# Tuning a minibinder against the kinase RsbW

The target is the serine/threonine-protein kinase RsbW from Pseudonocardiaceae.

Target sequence: MTVSPSEPAMAEQTFVPAPIEVRVSANAAHLSVVRAVAADLAMREDFDLDSIADLKLAVDEACSTLIGIASPGAALSCRFSPTAGRVVVDVSVLAEEPHEPKRDTFGWRVLSTLADEVTASTTPSDNGKHLVRIELSKASGTVVGA

Starting minibinder sequence: MKVKYEDITLEDLRPFNKDDPELKPEDVDISEEEMQERILGSFEDDDGGFMAYGILTINGKEYLAIFRGRKVAEQ

Here is the predicted structure of the unmutated complex.
């Protein structure tokens, strides 16, 4: 029985483990660490190999997009939230410009193909900078179309 | 100085539009040089290989392509 019906059938309580947070300088050289965390959490959530690969590629694309717009010296903040057969990844940087990832870009299309859900936001920050966030989630792949 | 890849293979194709047909890698005729040129992002895998992705247009429809390969030893 590989049913994952509990898209919070237990709404009275939320059993959310503390997120795993990784903060690195916004530099592609550090993405191997971010990918390693993503892969480990997906394995712990019993993702199949294809779903693990998809998550790693999606994380790589999302982080690379943010690194490309990050202010010099900015940090890339990554939060991973494994939740009942799903991993949610929330990545963000401070950027000089409010360059929100747009749905008509190849990067956005890549993310949307690899992940189950993708959202992005840009919030003004102090000193004329902008907090740009990408949130994506991937299910373990054990429940398809159910 | 540049990292080179060899034995690049097309591992998977995913339609960007969910209504577009699934395609198998063996149904696509693409050279290793073209795959290399189409890589939009890549990272080294733990076992000395790499994974990469790019975009292919096949029969007028766009696909996310997933590639695998091996790094050439640094020289």
């Amino acid at each position: 029985m590989t049913v994952s019906p509990s898209e919070p059938a237990m709404a009275e309580q939320t059993f959310v483990p503390a997120p795993i947070e990784v903060r690195v300088s916004a530099n592609a050289a550090h993405l191997s660490v971010v990918r390693a965390v993503a892969a480990d959490l997906a394995m712990r959530e019993d993702f199949d190999l294809d779903s693990i690969a998809d998550l790693k590629l999606a994380v790589d694309e999302a982080c690379s997009t943010l690194i490309g717009i990050a202010s010099p010296g900015a940090a890339l903040s990554c939060r991973f939230s494994p939740t009942a057969g799903r991993v949610v990844v929330d990545v963000s940087v401070l950027a000089e410009e409010p360059h929100e990832p747009k749905r008509d870009t190849f990067g956005w299309r890549v993310l949307s193909t690899l992940a189950d859900e993708v959202t992005a936001s840009t919030t003004p920050s102090d000193n004329g900078k902008h907090l740009v966030r990408i949130e994506l989630s991937k299910a373990s792949g054990t429940v398809v179309g159910a | 100085m540049k990292v080179k890849y060899e034995d690049i293979t097309l591992e998977d194709l995913r339609p960007f539009n969910k209504d577009d047909p699934e395609l198998k890698p063996e149904d696509v005729d693409i050279s290793e040089e073209e795959m290399q040129e189409r890589i939009l992002g890549s990272f080294e895998d733990d076992d000395g290989g790499f994974m990469a992705y790019g975009i292919l247009t096949i029969n007028g429809k766009e696909y996310l392509a997933i590639f695998r390969g091996r790094k050439v030893a640094e020289q």

Every structure and binding outcome described here is predicted by computation, not measured.

## The binder's aromatic residues and their neighbors

The first mutant combines Phe16His, Glu44Asn and Tyr53Ile in the binder, and shows a predicted loss in affinity. In the starting design, Phe16 lies against the target's Arg109, Val110 and Thr113, Tyr53 hydrogen-bonds to target Glu61 and touches Val110, and Glu44 only grazes target Arg35. The mutant cannot be placed reliably on the target. Replacing two well-engaged rings is a likely cause, though the swaps cannot be separated. The starting design remains the current lead.

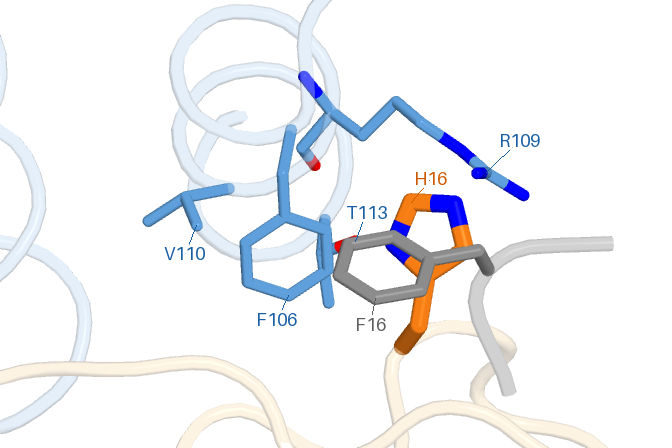
Phe16His is shown with the old side chain in gray, the new one in orange, and target Phe106, Arg109, Val110 and Thr113 in blue. Each close-up shows one of several predicted models, with close polar atoms joined by dashes; the text goes by what most predictions agree on, which may be fewer bonds.

For Arg14Gly, the prediction is impaired binding. The binder's Arg14, on the first strand, forms a salt bridge with target Asp54 and rests against Thr113. Glycine can do neither and may also loosen the strand, which could explain why no dependable binding position emerges. Arginine stays.

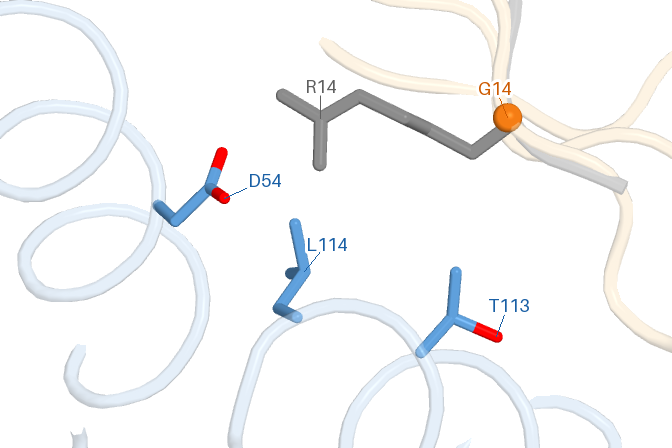
Arg14Gly is overlaid on the earlier design's pose, beside target Asp54, Thr113 and Leu114.

In the mutant carrying Phe16Gln and Ile66Glu, binding is expected to be weaker than in the current lead. Besides the ring at binder position 16, it gives up the fourth-strand isoleucine that meets target Leu57, and its placement becomes uncertain. Polar side chains probably suit these largely nonpolar contacts poorly. Neither swap is kept.

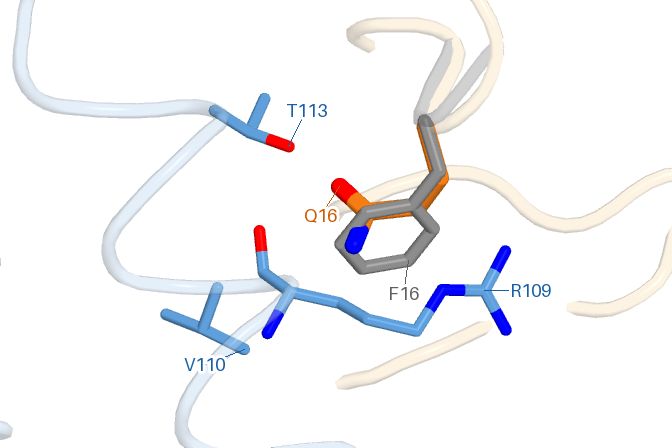
Phe16Gln is superimposed on the earlier design's pose, near target Arg109, Val110 and Thr113.

With Phe43Trp in place, predicted binding falls. The binder's Phe43, on the second strand, nestles among target Arg35, Lys56, Leu57 and Asp60. The mutant yields no convincing complex, perhaps because tryptophan's double ring is too bulky for that space, and it is dropped.

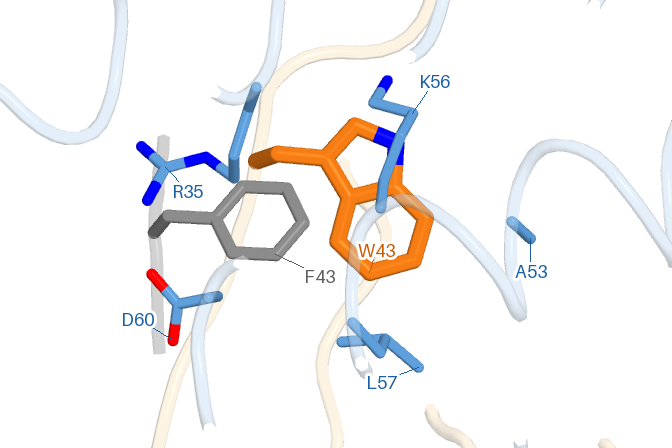
Phe43Trp appears among target Arg35, Lys56, Leu57 and Asp60.

## The second and third strands

Applied to the current lead, Leu40Val with Ile55Ser is predicted to favor binding. The binder's Leu40 has no lasting target contact, whereas Val40 meets target Phe106, and Ser55 keeps isoleucine's contact with that ring. Binder Phe16 and Tyr53 now reach Phe106 too, although Phe16 leaves target Thr113. The smaller side chains may let Phe106 settle further into the binder's surface. Both swaps are carried forward, with their separate shares unknown.

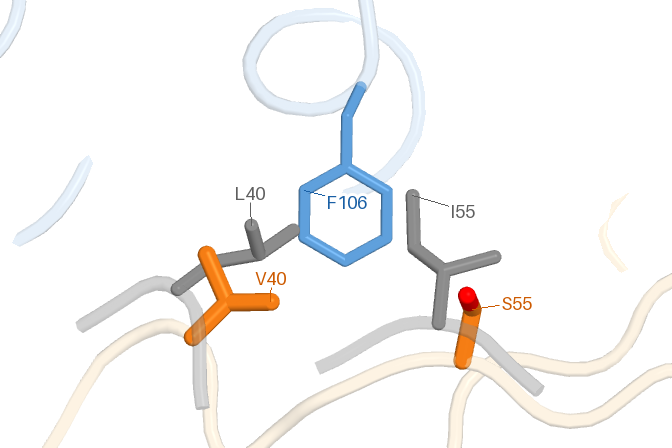
Ile55Ser and Leu40Val are shown with target Phe106.

Gly41Asn, modelled against the target, brings a gain in affinity. Glycine at this second-strand position makes no consistent contact, while asparagine brushes target Asp60, Glu61 and Ser64. An amide suits that polar patch, and replacing glycine may also steady the strand. This mutant becomes the current lead.

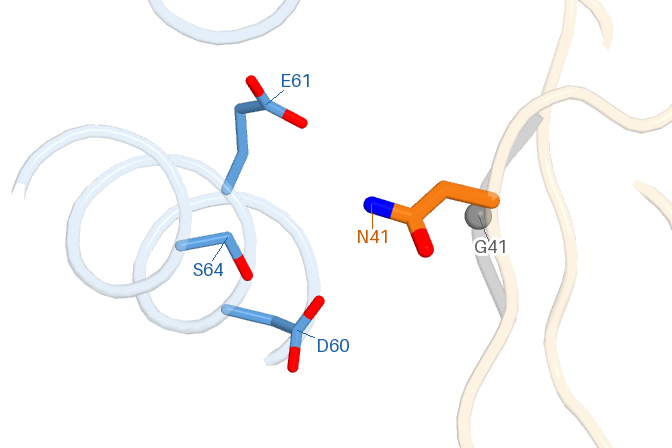
Gly41Asn is drawn beside target Asp60, Glu61 and Ser64.

For Pro25Val, Phe43Tyr and Ala52Leu together, the computed result is improved binding. The binder's Tyr43 keeps phenylalanine's contacts with target Arg35, Leu57 and Asp60, but not Lys56. Binder positions 25, in a loop, and 52, on the third strand, have no stable target contact before or after. The contacts at these positions do not explain the gain. All three swaps join the current lead.

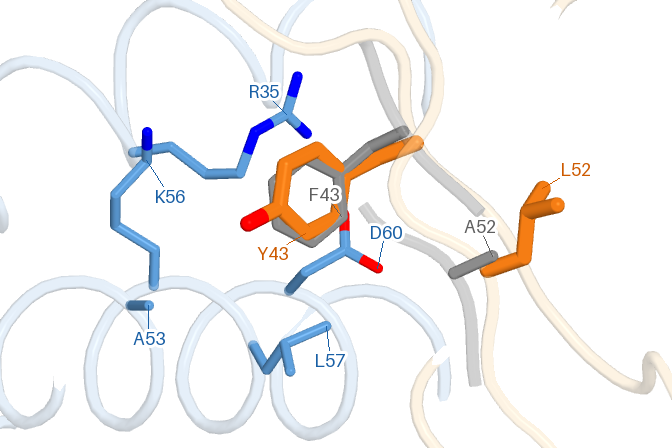
Phe43Tyr and Ala52Leu are shown with target Arg35, Lys56, Leu57 and Asp60.

## Hydrogen bonds and salt bridges

In the mutant with Asn41Arg, Asp45Gln and Asp46Leu, predicted binding is far weaker than in the current lead. The binder's Asn41, which by now hydrogen-bonds to target Glu61, trades that bond for a salt bridge. Gln45 forfeits aspartate's salt bridge to target Lys56, while loop position 46 stays unengaged. Binder Leu64 also loses target Val110, and binder Ile66 loses target Leu57. The new charge pair apparently cannot repay these losses, and the mutant is discarded.

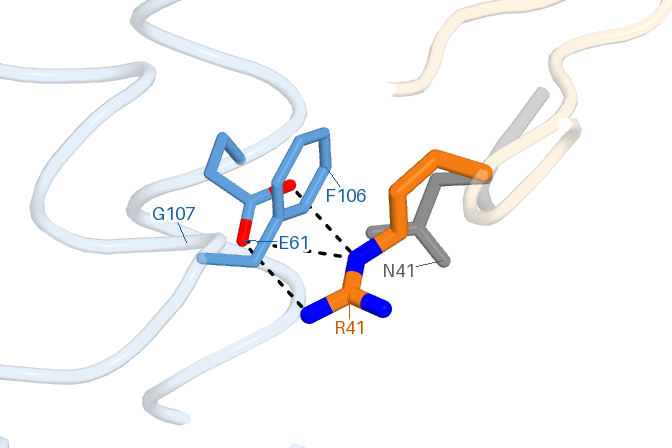
Asn41Arg appears with target Glu61, Phe106 and Gly107.

With Arg14Leu, Asp46Arg and Glu62Asp in place, computed binding falls sharply. In the current lead, Arg14 pairs with target Asp54 and Glu62 with target Arg109, while Asp46 has no regular partner. Leucine cannot make the first salt bridge, and the shorter aspartate may strain the second. The mutant has no trustworthy placement to confirm this, and it is set aside.

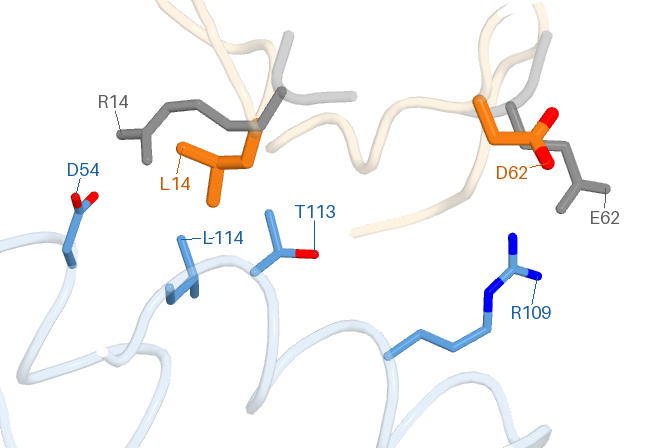
Arg14Leu and Glu62Asp are overlaid on the earlier design's pose, with target Asp54, Arg109, Thr113 and Leu114.

## Around target Phe106, and an outlying binder loop

Applied to the current lead, Gly54Val is predicted to strongly disfavor binding. The binder's Gly54, on the third strand, just skims target Phe106, and with valine the complex is no longer well defined. A branched side chain may crowd the interface or disturb the binder's own fold. Glycine is retained.

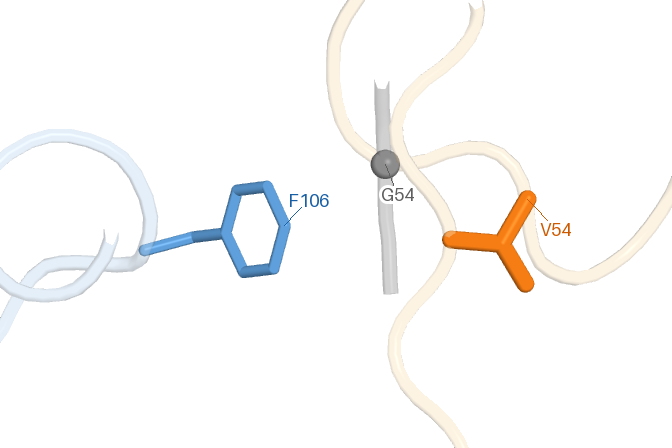
Gly54Val is shown near target Phe106.

Glu22Pro, modelled against the target, gives essentially no change in affinity. Neither residue at this binder loop position holds on to the target, and the loop seems to tolerate proline's rigidity. The swap is not adopted.

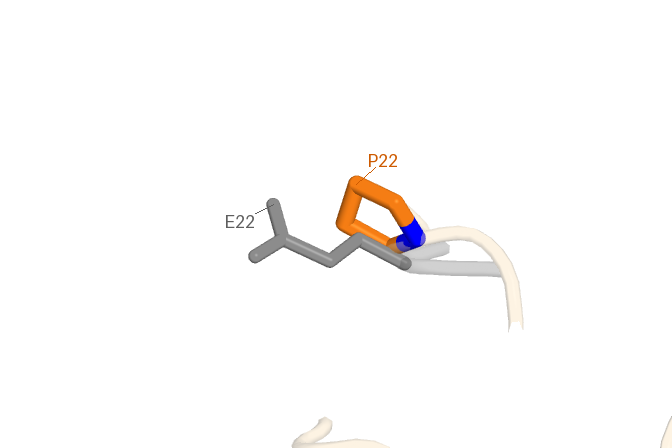
Glu22Pro is shown with no target residue near enough to draw.

For Leu64Phe, the prediction is severely impaired binding. The binder's Leu64, on the fourth strand, fits against target Phe106, Val110, Thr113 and Leu114. Phenylalanine touches the same residues, but binder Tyr53 loses target Val110. The larger ring may prop the surfaces apart, so keeping the same partners need not mean keeping the same fit. Leucine stays.

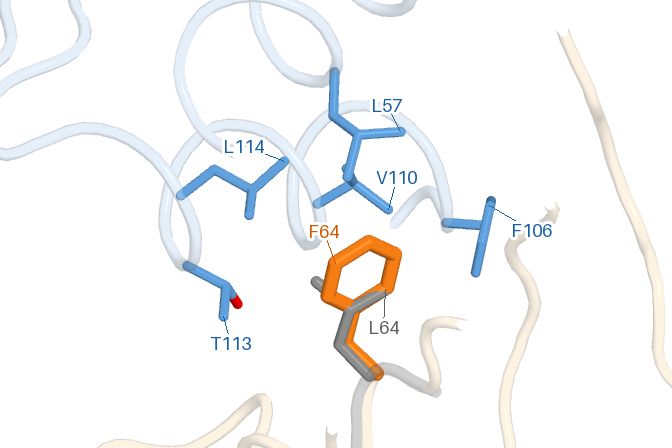
Leu64Phe sits among target Leu57, Phe106, Val110, Thr113 and Leu114.

In the Ser55Asn mutant, binding is expected to be about as strong as in the current lead. The binder's Ser55 now only brushes target Phe106. Asparagine makes fuller contact, and binder Phe16 regains a contact with target Val110 that the current lead lacks. The added contact brings no evident benefit, so serine is kept.

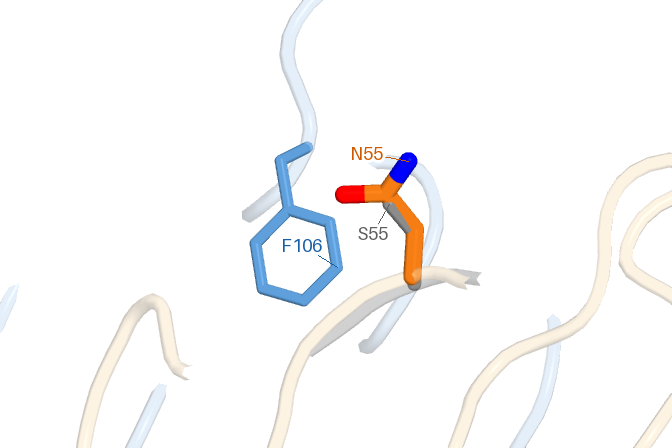
Ser55Asn is drawn next to target Phe106.

With Phe16Trp in place, predicted binding drops steeply. Tryptophan keeps this binder loop's contacts with target Phe106 and Arg109 and adds Val110. However, binder Leu64 loses Val110, and binder Asn41 loses its hydrogen bond to target Glu61. The bigger ring seems to gain its contact at the expense of the wider fit, and the swap is rejected.

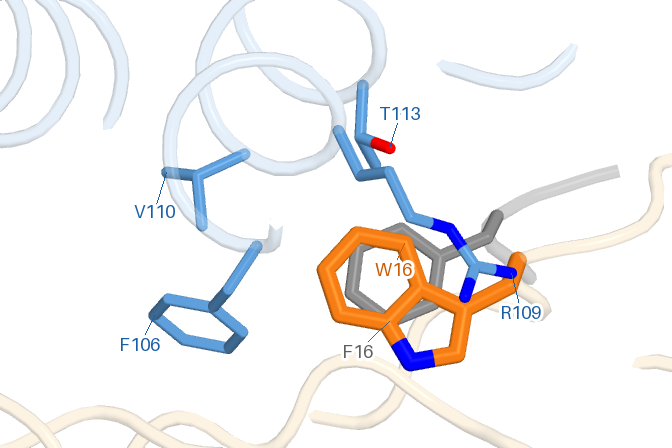
Phe16Trp appears with target Phe106, Arg109, Val110 and Thr113.

Applied together, Asp45Gln, Glu62Phe and Leu64Phe heavily disfavor modelled binding. They remove the binder's negative charges opposite target Lys56 and Arg109, and repeat a swap at position 64 that is already costly alone. No reliable complex emerges, so what the lost charges add to the damage is unclear. The current lead stands.

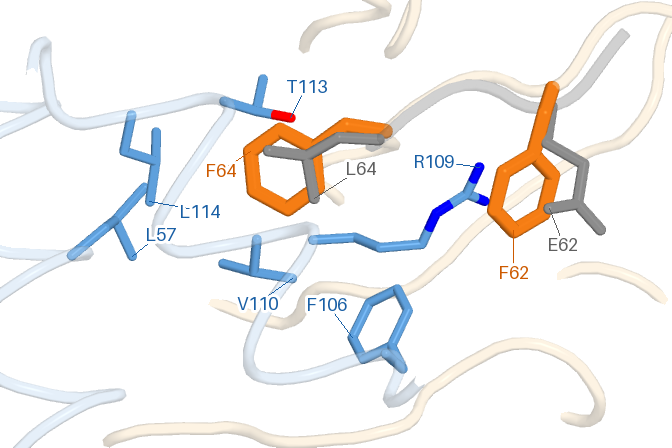
Leu64Phe and Glu62Phe are shown with target Leu57, Phe106, Arg109, Val110, Thr113 and Leu114.

## Around target Leu57 and Asp60

Met51Val shows a predicted gain in affinity. At this position on the binder's third strand, both methionine and valine touch target Leu57 only lightly, so the contacts offer no explanation. Valine is compact and favors strands, and it may stabilize the sheet. The swap enters the current lead.

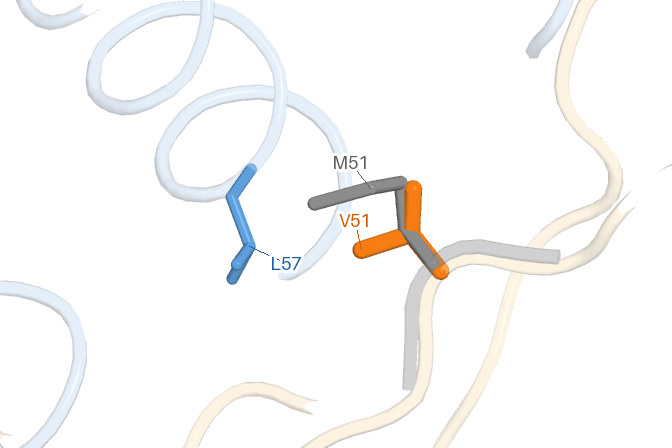
Met51Val is drawn beside target Leu57.

For Ser42Tyr, the computed result is impaired binding. Either side chain at this second-strand position merely grazes target Asp60, and binder Phe16 picks up target Val110 in the mutant. Nothing in these contacts accounts for the loss. Serine remains.

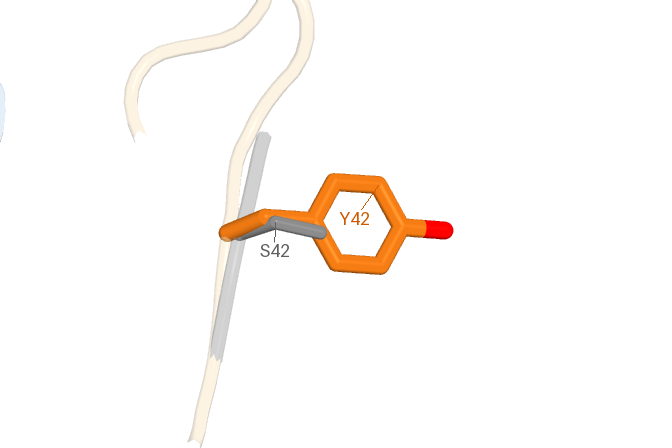
Ser42Tyr is shown without target residues, as none is close enough to draw.

In the Tyr43Val mutant, predicted binding is weaker than in the current lead. Valine still reaches target Arg35, Leu57 and Asp60, but Leu57 now presses against binder Val51 and parts from binder Ile66. Taken with the tryptophan result, this suggests that a single aromatic ring fills the site best. Tyrosine is kept.

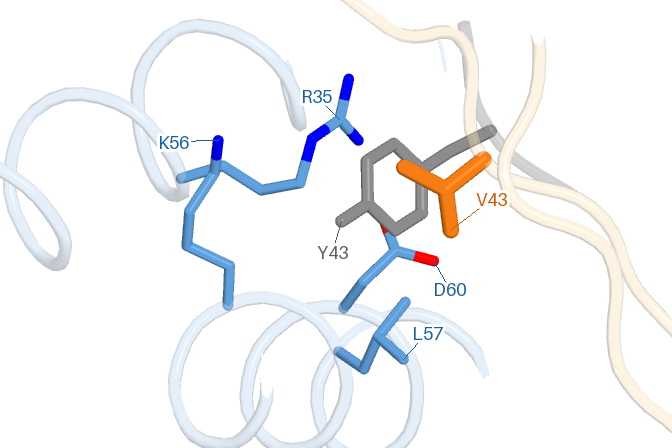
Tyr43Val sits among target Arg35, Lys56, Leu57 and Asp60.

With Glu22Arg and Val51Leu in place, modelled binding falls by a wide margin. Binder position 22 still has no lasting target contact, while Leu51 bears more firmly on target Leu57 than valine does, and the binder shifts on the target. The longer leucine may push it out of position, though an effect of the charge reversal cannot be excluded. Neither swap is carried forward.

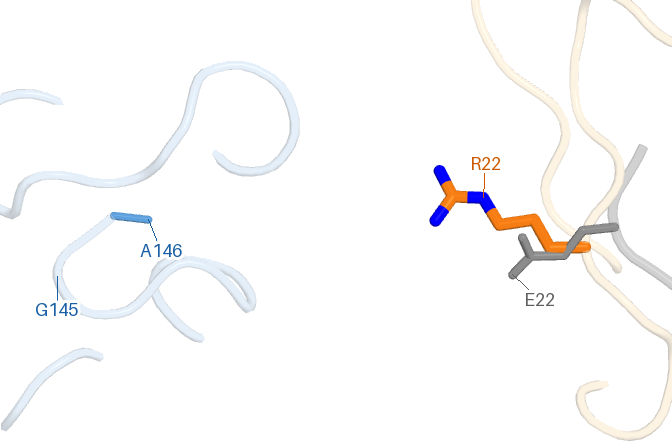
Glu22Arg is shown with target Gly145 and Ala146.

## The whole interface

The best design overall carries Pro25Val, Leu40Val, Gly41Asn, Phe43Tyr, Met51Val, Ala52Leu and Ile55Ser. It is predicted to bind far better than the starting design, and its interface is modelled with confidence.

Final sequence: MKVKYEDITLEDLRPFNKDDPELKVEDVDISEEEMQERIVNSYEDDDGGFVLYGSLTINGKEYLAIFRGRKVAEQ

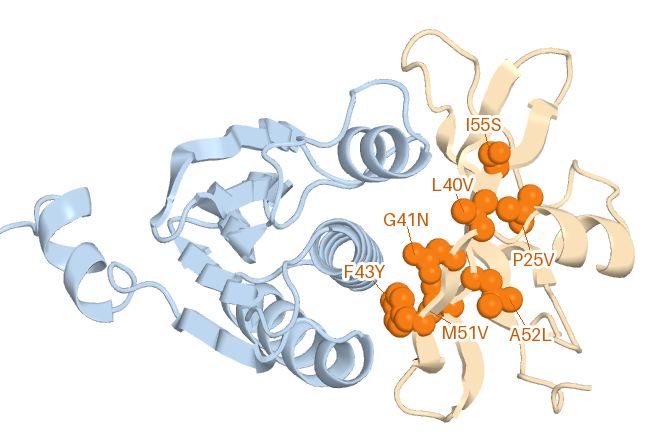
The final complex has the target in pale blue and the binder in pale orange, with orange spheres marking side chains that differ from the start.

The predictions favor a binder sheet that lays closely fitted nonpolar side chains across the target's helices. Binder Phe16, Val40, Tyr53 and Leu64 gather around target Phe106, with Leu64 also covering Val110, Thr113 and Leu114. Binder Tyr43, Tyr53 and Ile66 meet target Leu57. The preferred pattern has single aromatic rings at binder positions 16, 43 and 53, aliphatic side chains at 40, 64 and 66, valine at 51, glycine at 54, and serine or asparagine at 55.

Around this core, the predictions favor matched polar partners. Binder Arg14, Asp45 and Glu62 form salt bridges with target Asp54, Lys56 and Arg109, respectively, although only Arg14 is tested alone. Binder Asn41 and Tyr53 hydrogen-bond to target Glu61, and a backbone hydrogen bond links binder Glu44 with target Arg35.

The predictions argue against removing those charges, replacing the nonpolar residues at binder positions 16 and 66 with polar ones, or shrinking position 43 to valine. They also disfavor extra bulk in the form of tryptophan at 16 or 43, tyrosine at 42, valine at 54, phenylalanine at 64 and possibly leucine at 51. On this target, a side chain that preserves its neighbors' fit is expected to serve better than one that simply touches more.